Fitting a minibinder to a DNA topology modulation protein

A tyrosine sits on one helix of this DNA topology modulation protein, among hydrophobic side chains and positively charged arginines. Its ring offers a surface to pack against, and its hydroxyl offers a hydrogen bond. This protein is the target, and a 63-residue minibinder is modelled over the tyrosine and its surroundings. All structures and effects on binding described here are computed predictions, not laboratory measurements.

The target sequence is: MQRIWITGSSGSGKTTLANIIGSKLNIPVYHNDKIFWLDNWQQRPVNEQINIAKGISEKDRWIYEGNRFNYYKKDGRYNRCDTIIFLEINRFTCLYRFVRRYLKYRGTQRPDITEGCIEKIDSDIVKYILFDYPKRKTERQKLFNEAKKDKKNVVILSGKKSINKWLKTL

The starting binder sequence is: SPDLFDPETYAKLSDEQQAAVIEVGRLLLRKASREEGHSEEEFEKMFPEMKAVFEKIFEEAAQ

Predicted starting complex, target first:
């Protein structure tokens, strides 16, 4: 495993898992939220996001944590990855973890998000965790099936026990 | 089967049914808290803010 794409809902633990794998395998970690957001929660233009992600995907070794299902083929992420990890965590666990992280970092800067973006909670992110991400399961199933057909290493992780067991095989 | 936490479904419930859905949500979040290894006191301090966000989503859907 040299080029790893990690997917999952907000609050699923994508960032934590990416950092553990990156440390264990000595692979650079790249965070979608640093690509997506400019200062003060302004969205980076989509063509600029694609160019940054393309520059990352062309490297020999990388971990990309984040979803961005609208352009993962255009930025070379899918074509260049050898492994896709699907972090499929219960939506209430994701919500709990997200709110706990918000309370921990309230009014401060998270290390895994763009500098100048202060952690906040609103109805949009809660709607995403509870409804939008779960409703897009069909899209994730299509990606899973395509990745298997293309003979990529596909990993599905659904909880702490399965994650810890899988990490020991590295 | 309808998702009782879905805002459109929730909006059609009686007041008593809505209170029951909120309590189920609370129990599911409490279970998540225990599985994360957090105390009941930590959960009780967090839950009012979680509940407030939930209520805001449901109020927005009722409009």
């Amino acid at each position: 495993m040299q080029r790893i794409w990690i997917t999952g809902s907000s609050g699923s633990g994508k960032t934590t898992l990416a950092n553990i794998i990156g440390s264990k395998l000595n692979i650079p970690v790249y965070h979608n939220d640093k690509i997506f957001w400019l200062d003060n929660w302004q969205q980076r233009p989509v063509n600029e996001q694609i160019n940054i992600a393309k520059g990352i995907s062309e490297k020999d070794r990388w971990i990309y944590e984040g979803n961005r299902f609208n352009y993962y083929k255009k930025d070379g992420r899918y074509n260049r990855c050898d492994t896709i990890i699907f972090l499929e965590i219960n939506r209430f666990t994701c919500l709990y973890r997200f709110v706990r992280r918000y309370l921990k970092y309230r009014g401060t800067q998270r290390p895994d998000i763009t500098e100048g973006c202060i952690e906040k909670i609103d109805s949009d992110i809660v709607k995403y965790i509870l409804f939008d991400y779960p409703k897009r399961k069909t899209e994730r199933q299509k990606l899973f099936n395509e990745a298997k057909k293309d003979k990529k290493n596909v990993v599905i992780l659904s909880g702490k026990k399965s994650i810890n067991k899988w990490l020991k095989t590295l | 089967s309808p998702d009782l936490f879905d805002p459109e479904t929730y909006a059609k419930l009686s007041d008593e049914q809505q209170a029951a859905v909120i309590e189920v949500g609370r129990l599911l979040l409490r279970k998540a808290s225990r599985e994360e290894g957090h105390s009941e006191e930590e959960f009780e301090k967090m839950f009012p803010e979680m509940k407030a966000v939930f209520e805001k989503i449901f109020e927005e859907a009722a409009q």

The tyrosine is target Y96. In the starting model it is surrounded by binder L29, A32, S33 and E36 from helix 2, H38 from the following loop, and M46 and M50 from helix 3. Further along helix 3, binder V53, F54 and I57 cover a patch that includes target L95, I121, V126 and L130. Each new design is built from the best so far, called the working design, and compared with it. At first, that is the starting binder.

Per the model, H38D probably impairs recognition of the target severely. The binder's loop histidine lies against target Y96 and R100 and hydrogen bonds to both, whereas the aspartate design cannot be placed reliably. An acid beside an arginine may look attractive, but aspartate is short and costly to remove from water, so it may be unable to fill the histidine's place.

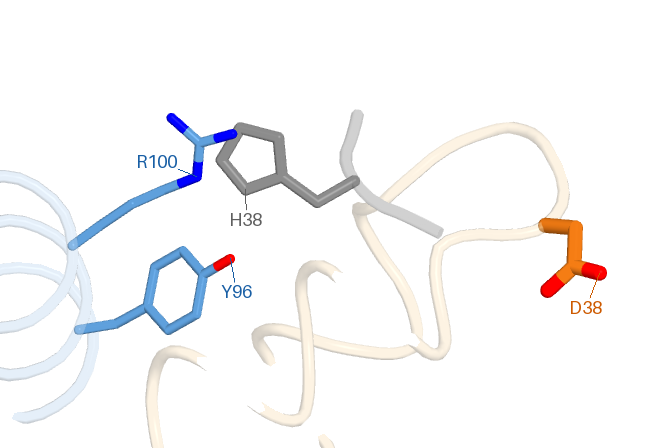
H38D is laid onto the earlier pose, with the old side chain in gray, the new one in orange, and target Y96 and R100 in blue. Throughout, dashed lines are the polar contacts of just the one model drawn; some don't hold up in repeat predictions, and the text doesn't count them.

Following E36Q in helix 2, the binder is predicted to bind more weakly. The glutamate rests against target Y96 and R97 and forms salt bridges with target R97 and K160. Glutamine keeps the packing and hydrogen bonds to R97, but loses the salt bridges. Because the two side chains are nearly the same shape, the missing charge is the likely cause.

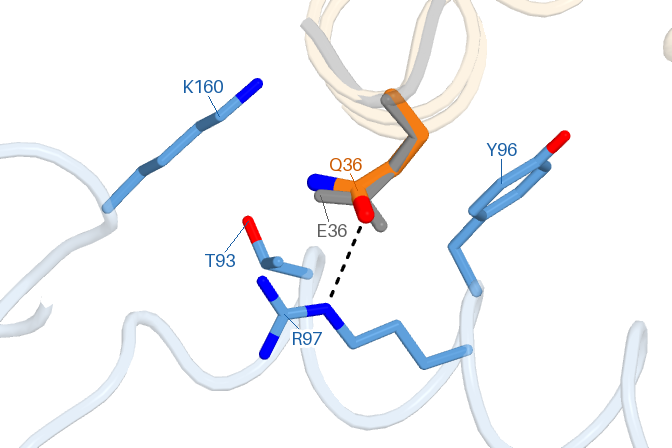
E36Q is shown with target T93, Y96, R97 and K160.

As for A32I, E35D and E49Q together, the binder ends up binding far worse in the prediction. Beforehand, binder A32 nestles against target T93 and Y96, E35 only grazes target T93 and K160, and E49 on helix 3 pairs with target R106. Afterward, no dependable arrangement emerges. Isoleucine may crowd the space that alanine occupies, but its effect cannot be separated from the other two.

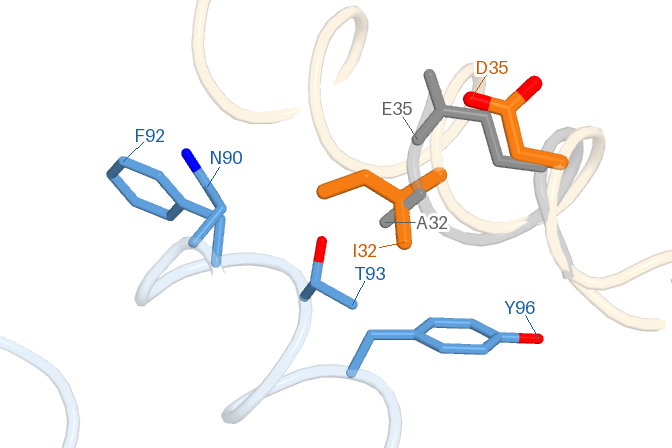
A32I and E35D are shown near target N90, F92, T93 and Y96.

What A32W, V53M and I57W produce is much weaker predicted binding. Besides the alanine next to target Y96, this design replaces two helix 3 residues: V53, which meets target I121 and V126, and I57, which meets target S123, V126 and K127. The new complex is too uncertain to read contacts from. Two bulky tryptophans could hold the surfaces apart, although no single substitution can be blamed.

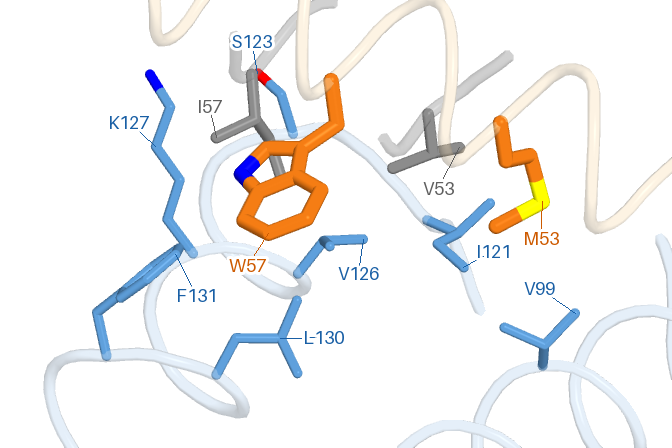
I57W and V53M are shown among target residues including I121, S123, V126 and K127.

With F54E, modelled affinity is likely far below that of the working design. The phenylalanine reaches from helix 3 to target L95 and L130, and with glutamate there the model finds no convincing fit. Leucines offer a carboxylate neither an opposite charge nor a hydrogen bond, so burying it against them is probably expensive.

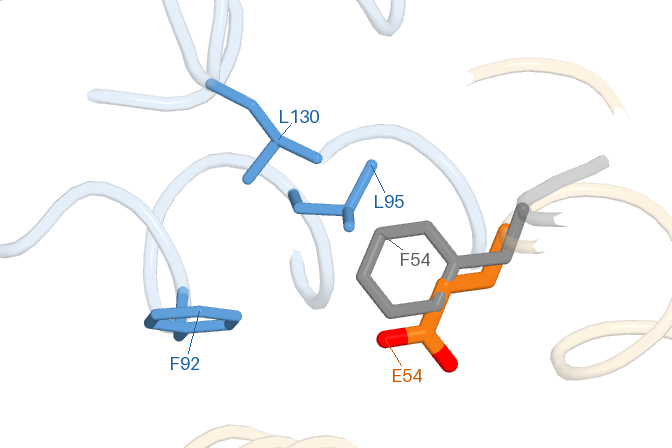
F54E is laid onto the earlier pose beside target F92, L95 and L130.

According to the model, L28F, E35P and E60S together probably do great harm to recognition. Binder L28 originally touches target F92, E35 sits at the fringe of the interface, and E60 forms a salt bridge with target K127. The altered binder has no trustworthy placement. Proline may distort helix 2, phenylalanine adds bulk, and serine removes a charge from helix 3, so any of them could contribute.

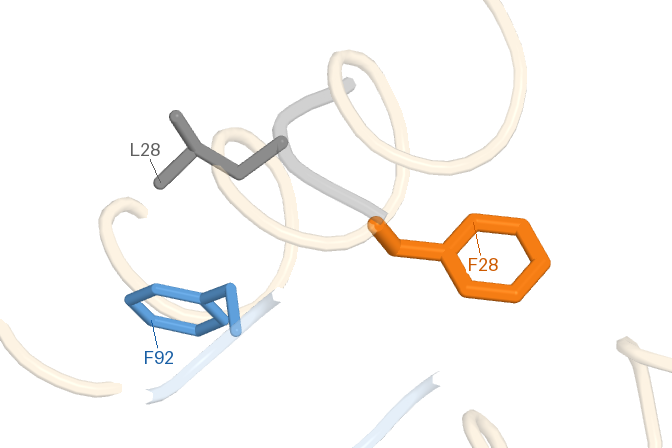
L28F is laid onto the earlier pose next to target F92.

After H38W, the binder is expected to bind much more weakly. The histidine's packing and hydrogen bonds with target Y96 and R100 give way to a complex the model cannot settle on. Tryptophan also has an aromatic ring and a hydrogen bond donor, which suggests that the trouble lies in the size or shape of its fused rings. The starting binder remains the working design.

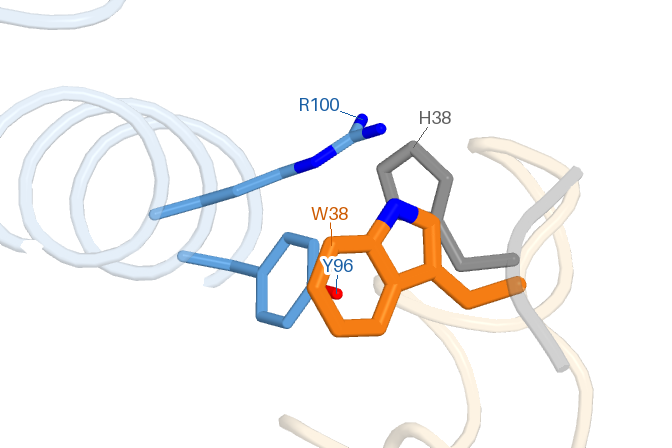
H38W is shown with target Y96 and R100.

With L28K on helix 2, the binder ends up with far better predicted binding. Leucine lies against target F92, and so does lysine, so the contacts do not explain the gain. One possibility is that lysine's carbon chain covers the ring while its charged tip suits the surrounding water. L28K is carried into the working design.

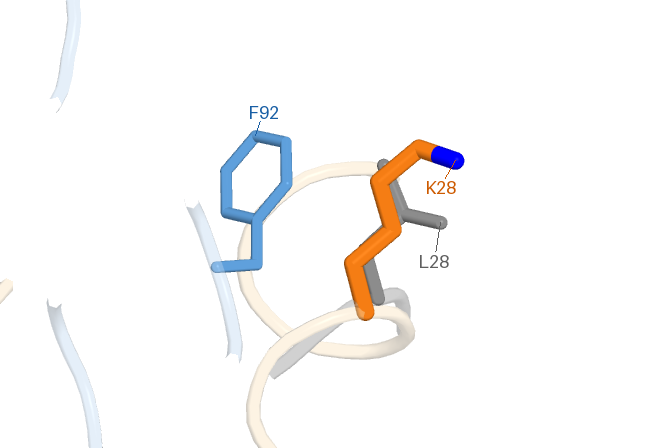
L28K is shown beside target F92.

What M46V yields in the model is tighter binding. The helix 3 methionine touches target Y96, V99, R100 and L103. Valine keeps all but L103, which binder E49 now covers instead. A compact side chain with fewer rotatable bonds may settle into this space at less cost. M46V joins L28K in the working design.

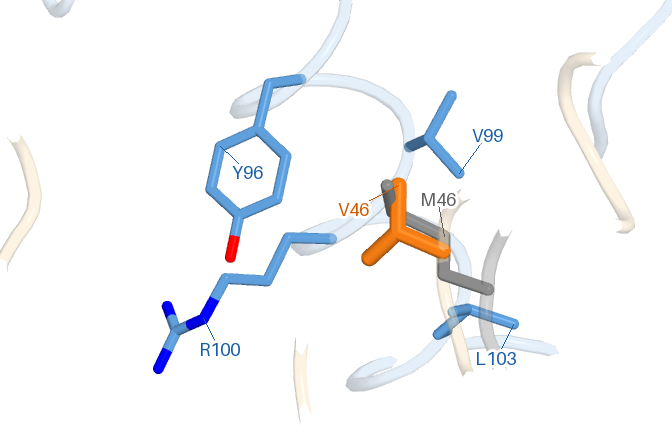
M46V is shown with target Y96, V99, R100 and L103.

For M50W, computed affinity is likely lower than that of the working design. At this stage binder M50, one turn further along helix 3, fits against target L95, V99 and V126, while tryptophan merely brushes L95. The rigid ring apparently cannot follow the surface as methionine does, so a larger side chain makes less contact. The methionine stays.

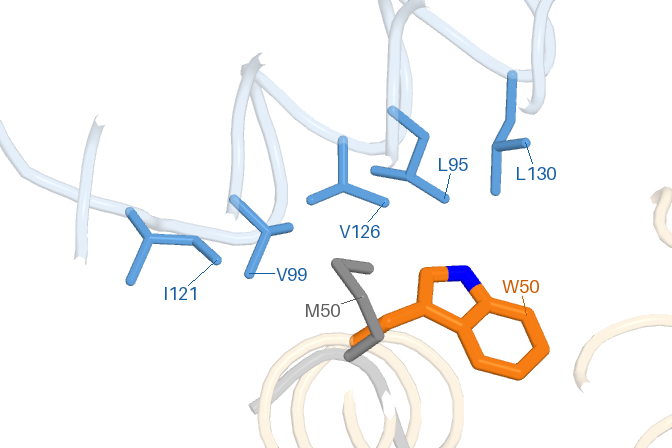
M50W is shown among target L95, V99, I121, V126 and L130.

Per the model, E36D probably leaves recognition intact. In the working design, the glutamate leans on target Y96 and R97 and forms a salt bridge with R97. The shorter aspartate gives up the packing, but pairs with both target R97 and K160 and adds a backbone hydrogen bond with K160. Read alongside E36Q, this suggests that charge matters more than length here. With no clear gain, E36 is retained.

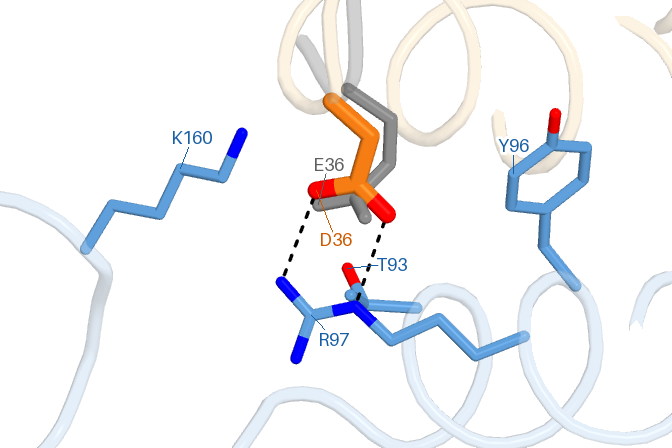
E36D is shown with target T93, Y96, R97 and K160.

Following H38Y, the binder is predicted to bind about as strongly as before. Tyrosine still lies against target Y96 and R100, though without the histidine's hydrogen bonds. Binder L29, A32 and E36 lose their packing with target Y96, while binder F43 gains it and V46 reaches target L103. These shifts may offset one another, and the substitution is not kept.

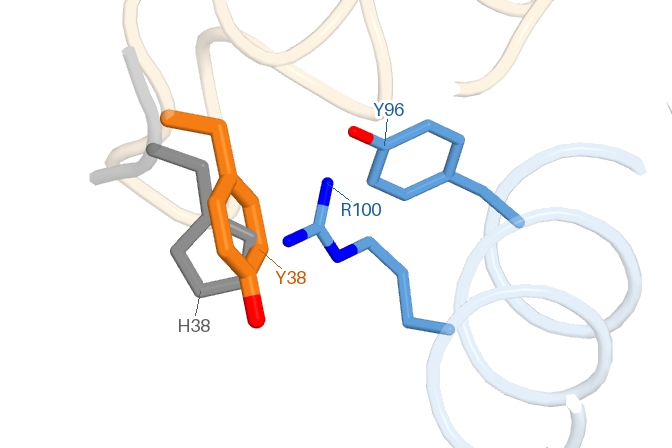
H38Y is shown next to target Y96 and R100.

As for H38Q, the binder ends up binding about equally well in the model. Glutamine touches target Y96 and R100 but hydrogen bonds only to Y96. Around that tyrosine, packing from binder A32 and E36 and the hydrogen bond from S33 disappear, while F43 makes contact. Binder V46 also meets target L103, and E60 hydrogen bonds to target S123. Position 38 thus seems to accept neutral side chains less bulky than tryptophan, with the caveat that aspartate and tryptophan were tested in an earlier background. H38 stays.

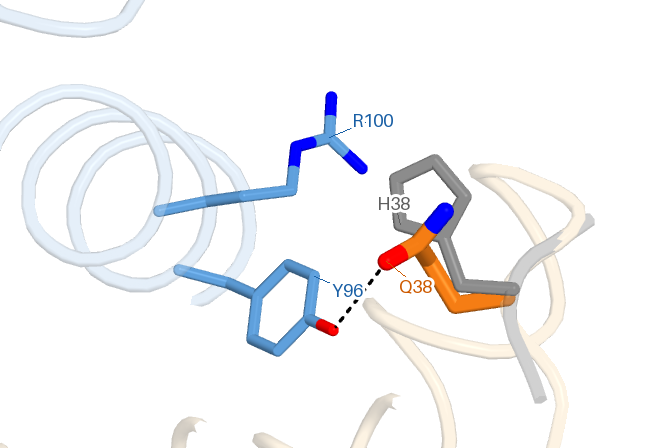
H38Q is shown beside target Y96 and R100.

What D6L, A11L and E49V produce together is tighter predicted binding. In the binder's opening loop, D6 hardly reaches target F131 and K135, whereas leucine rests against the F131 ring. Position 11 on helix 1 has no lasting target contact before or after. On helix 3, E49 touches target V99 and L103, and valine touches only V99. Binder E60 also gains a hydrogen bond to target S123. Replacing acids with nonpolar groups beside hydrophobic surfaces plausibly helps, but the credit belongs to the set. All three enter the working design.

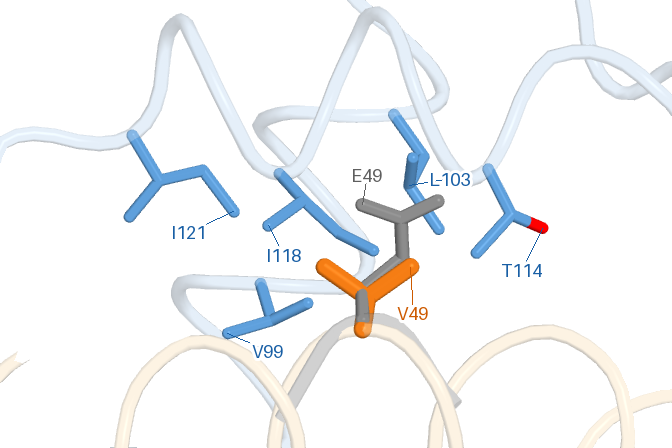
E49V is shown near target V99, L103 and I121, with the old binder laid onto the new pose.

With E59A, modelled affinity is likely on a par with the working design. Neither glutamate nor alanine at this helix 3 position holds a contact with the target, which fits the lack of effect. The substitution is not carried forward.

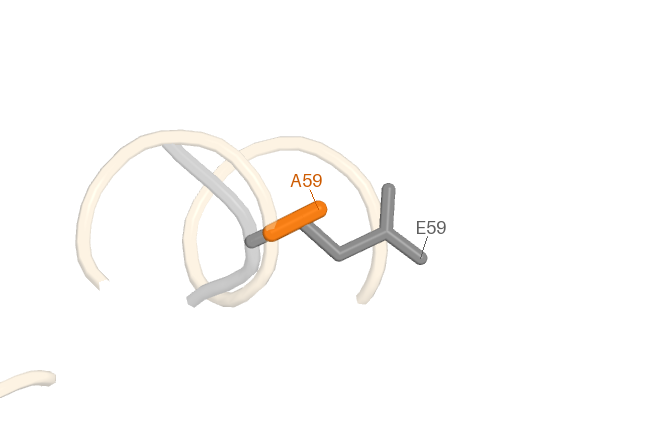
E59A is shown with no target residue close enough to draw.

In the prediction, F54M probably leaves recognition much as it is. Phenylalanine touches target L95 and L130, methionine touches only L130, and binder E60 loses its salt bridge with target K127. The contrast with F54E suggests that this position needs hydrophobic character more than an aromatic ring. F54 is retained.

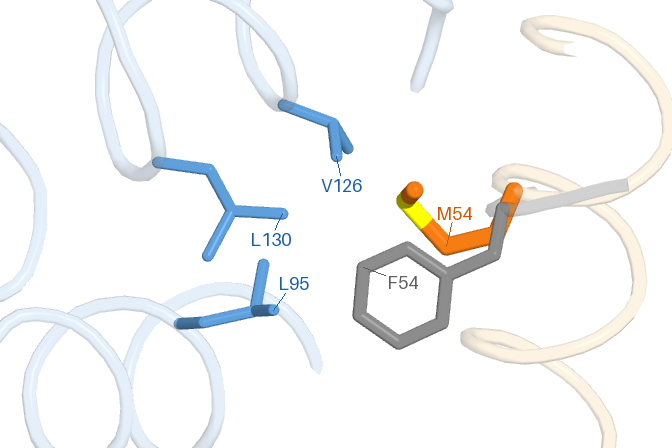
F54M is shown with target L95, V126 and L130.

The best design overall carries D6L, A11L, L28K, M46V and E49V. It is predicted to bind far better than the starting binder, and its interface is modelled with confidence.

Its sequence is: SPDLFLPETYLKLSDEQQAAVIEVGRLKLRKASREEGHSEEEFEKVFPVMKAVFEKIFEEAAQ

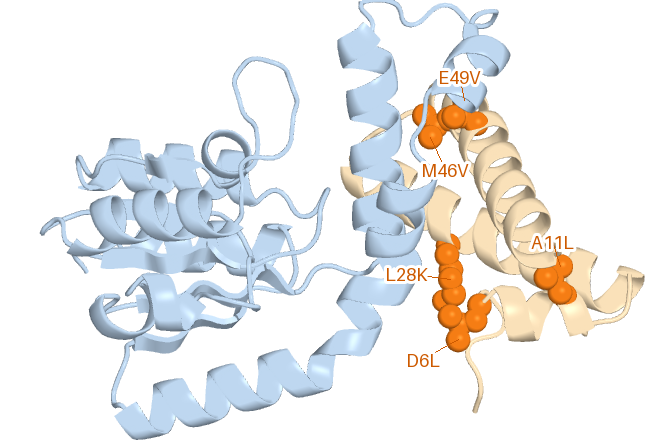
The final complex is shown with the target in pale blue, the binder in pale orange, and side chains that differ from the start as orange spheres.

The predictions favor a binder that encloses target Y96 without crowding it. Binder L29, A32 and a compact V46 supply packing, while S33 and H38 add hydrogen bonds. Glutamine or tyrosine can stand in at position 38, but aspartate and tryptophan are disfavored. Position 36 does best with an acid, long or short, facing target R97 and K160. Binder D3, E42 and E60 add salt bridges to target R91, R100 and K127, although their separate contributions are untested.

Across the hydrophobic surface, the predictions favor lysine over leucine at binder position 28 beside target F92, methionine over tryptophan at 50, and phenylalanine or methionine at 54 against target L130. Binder V53 and I57 complete that face, and L6, L11 and V49 are supported as a group. The changes to avoid are an acid at 54, loss of the charge at 36 and, on the weaker evidence of combined substitutions, extra bulk at 32 and 57 or a proline within helix 2.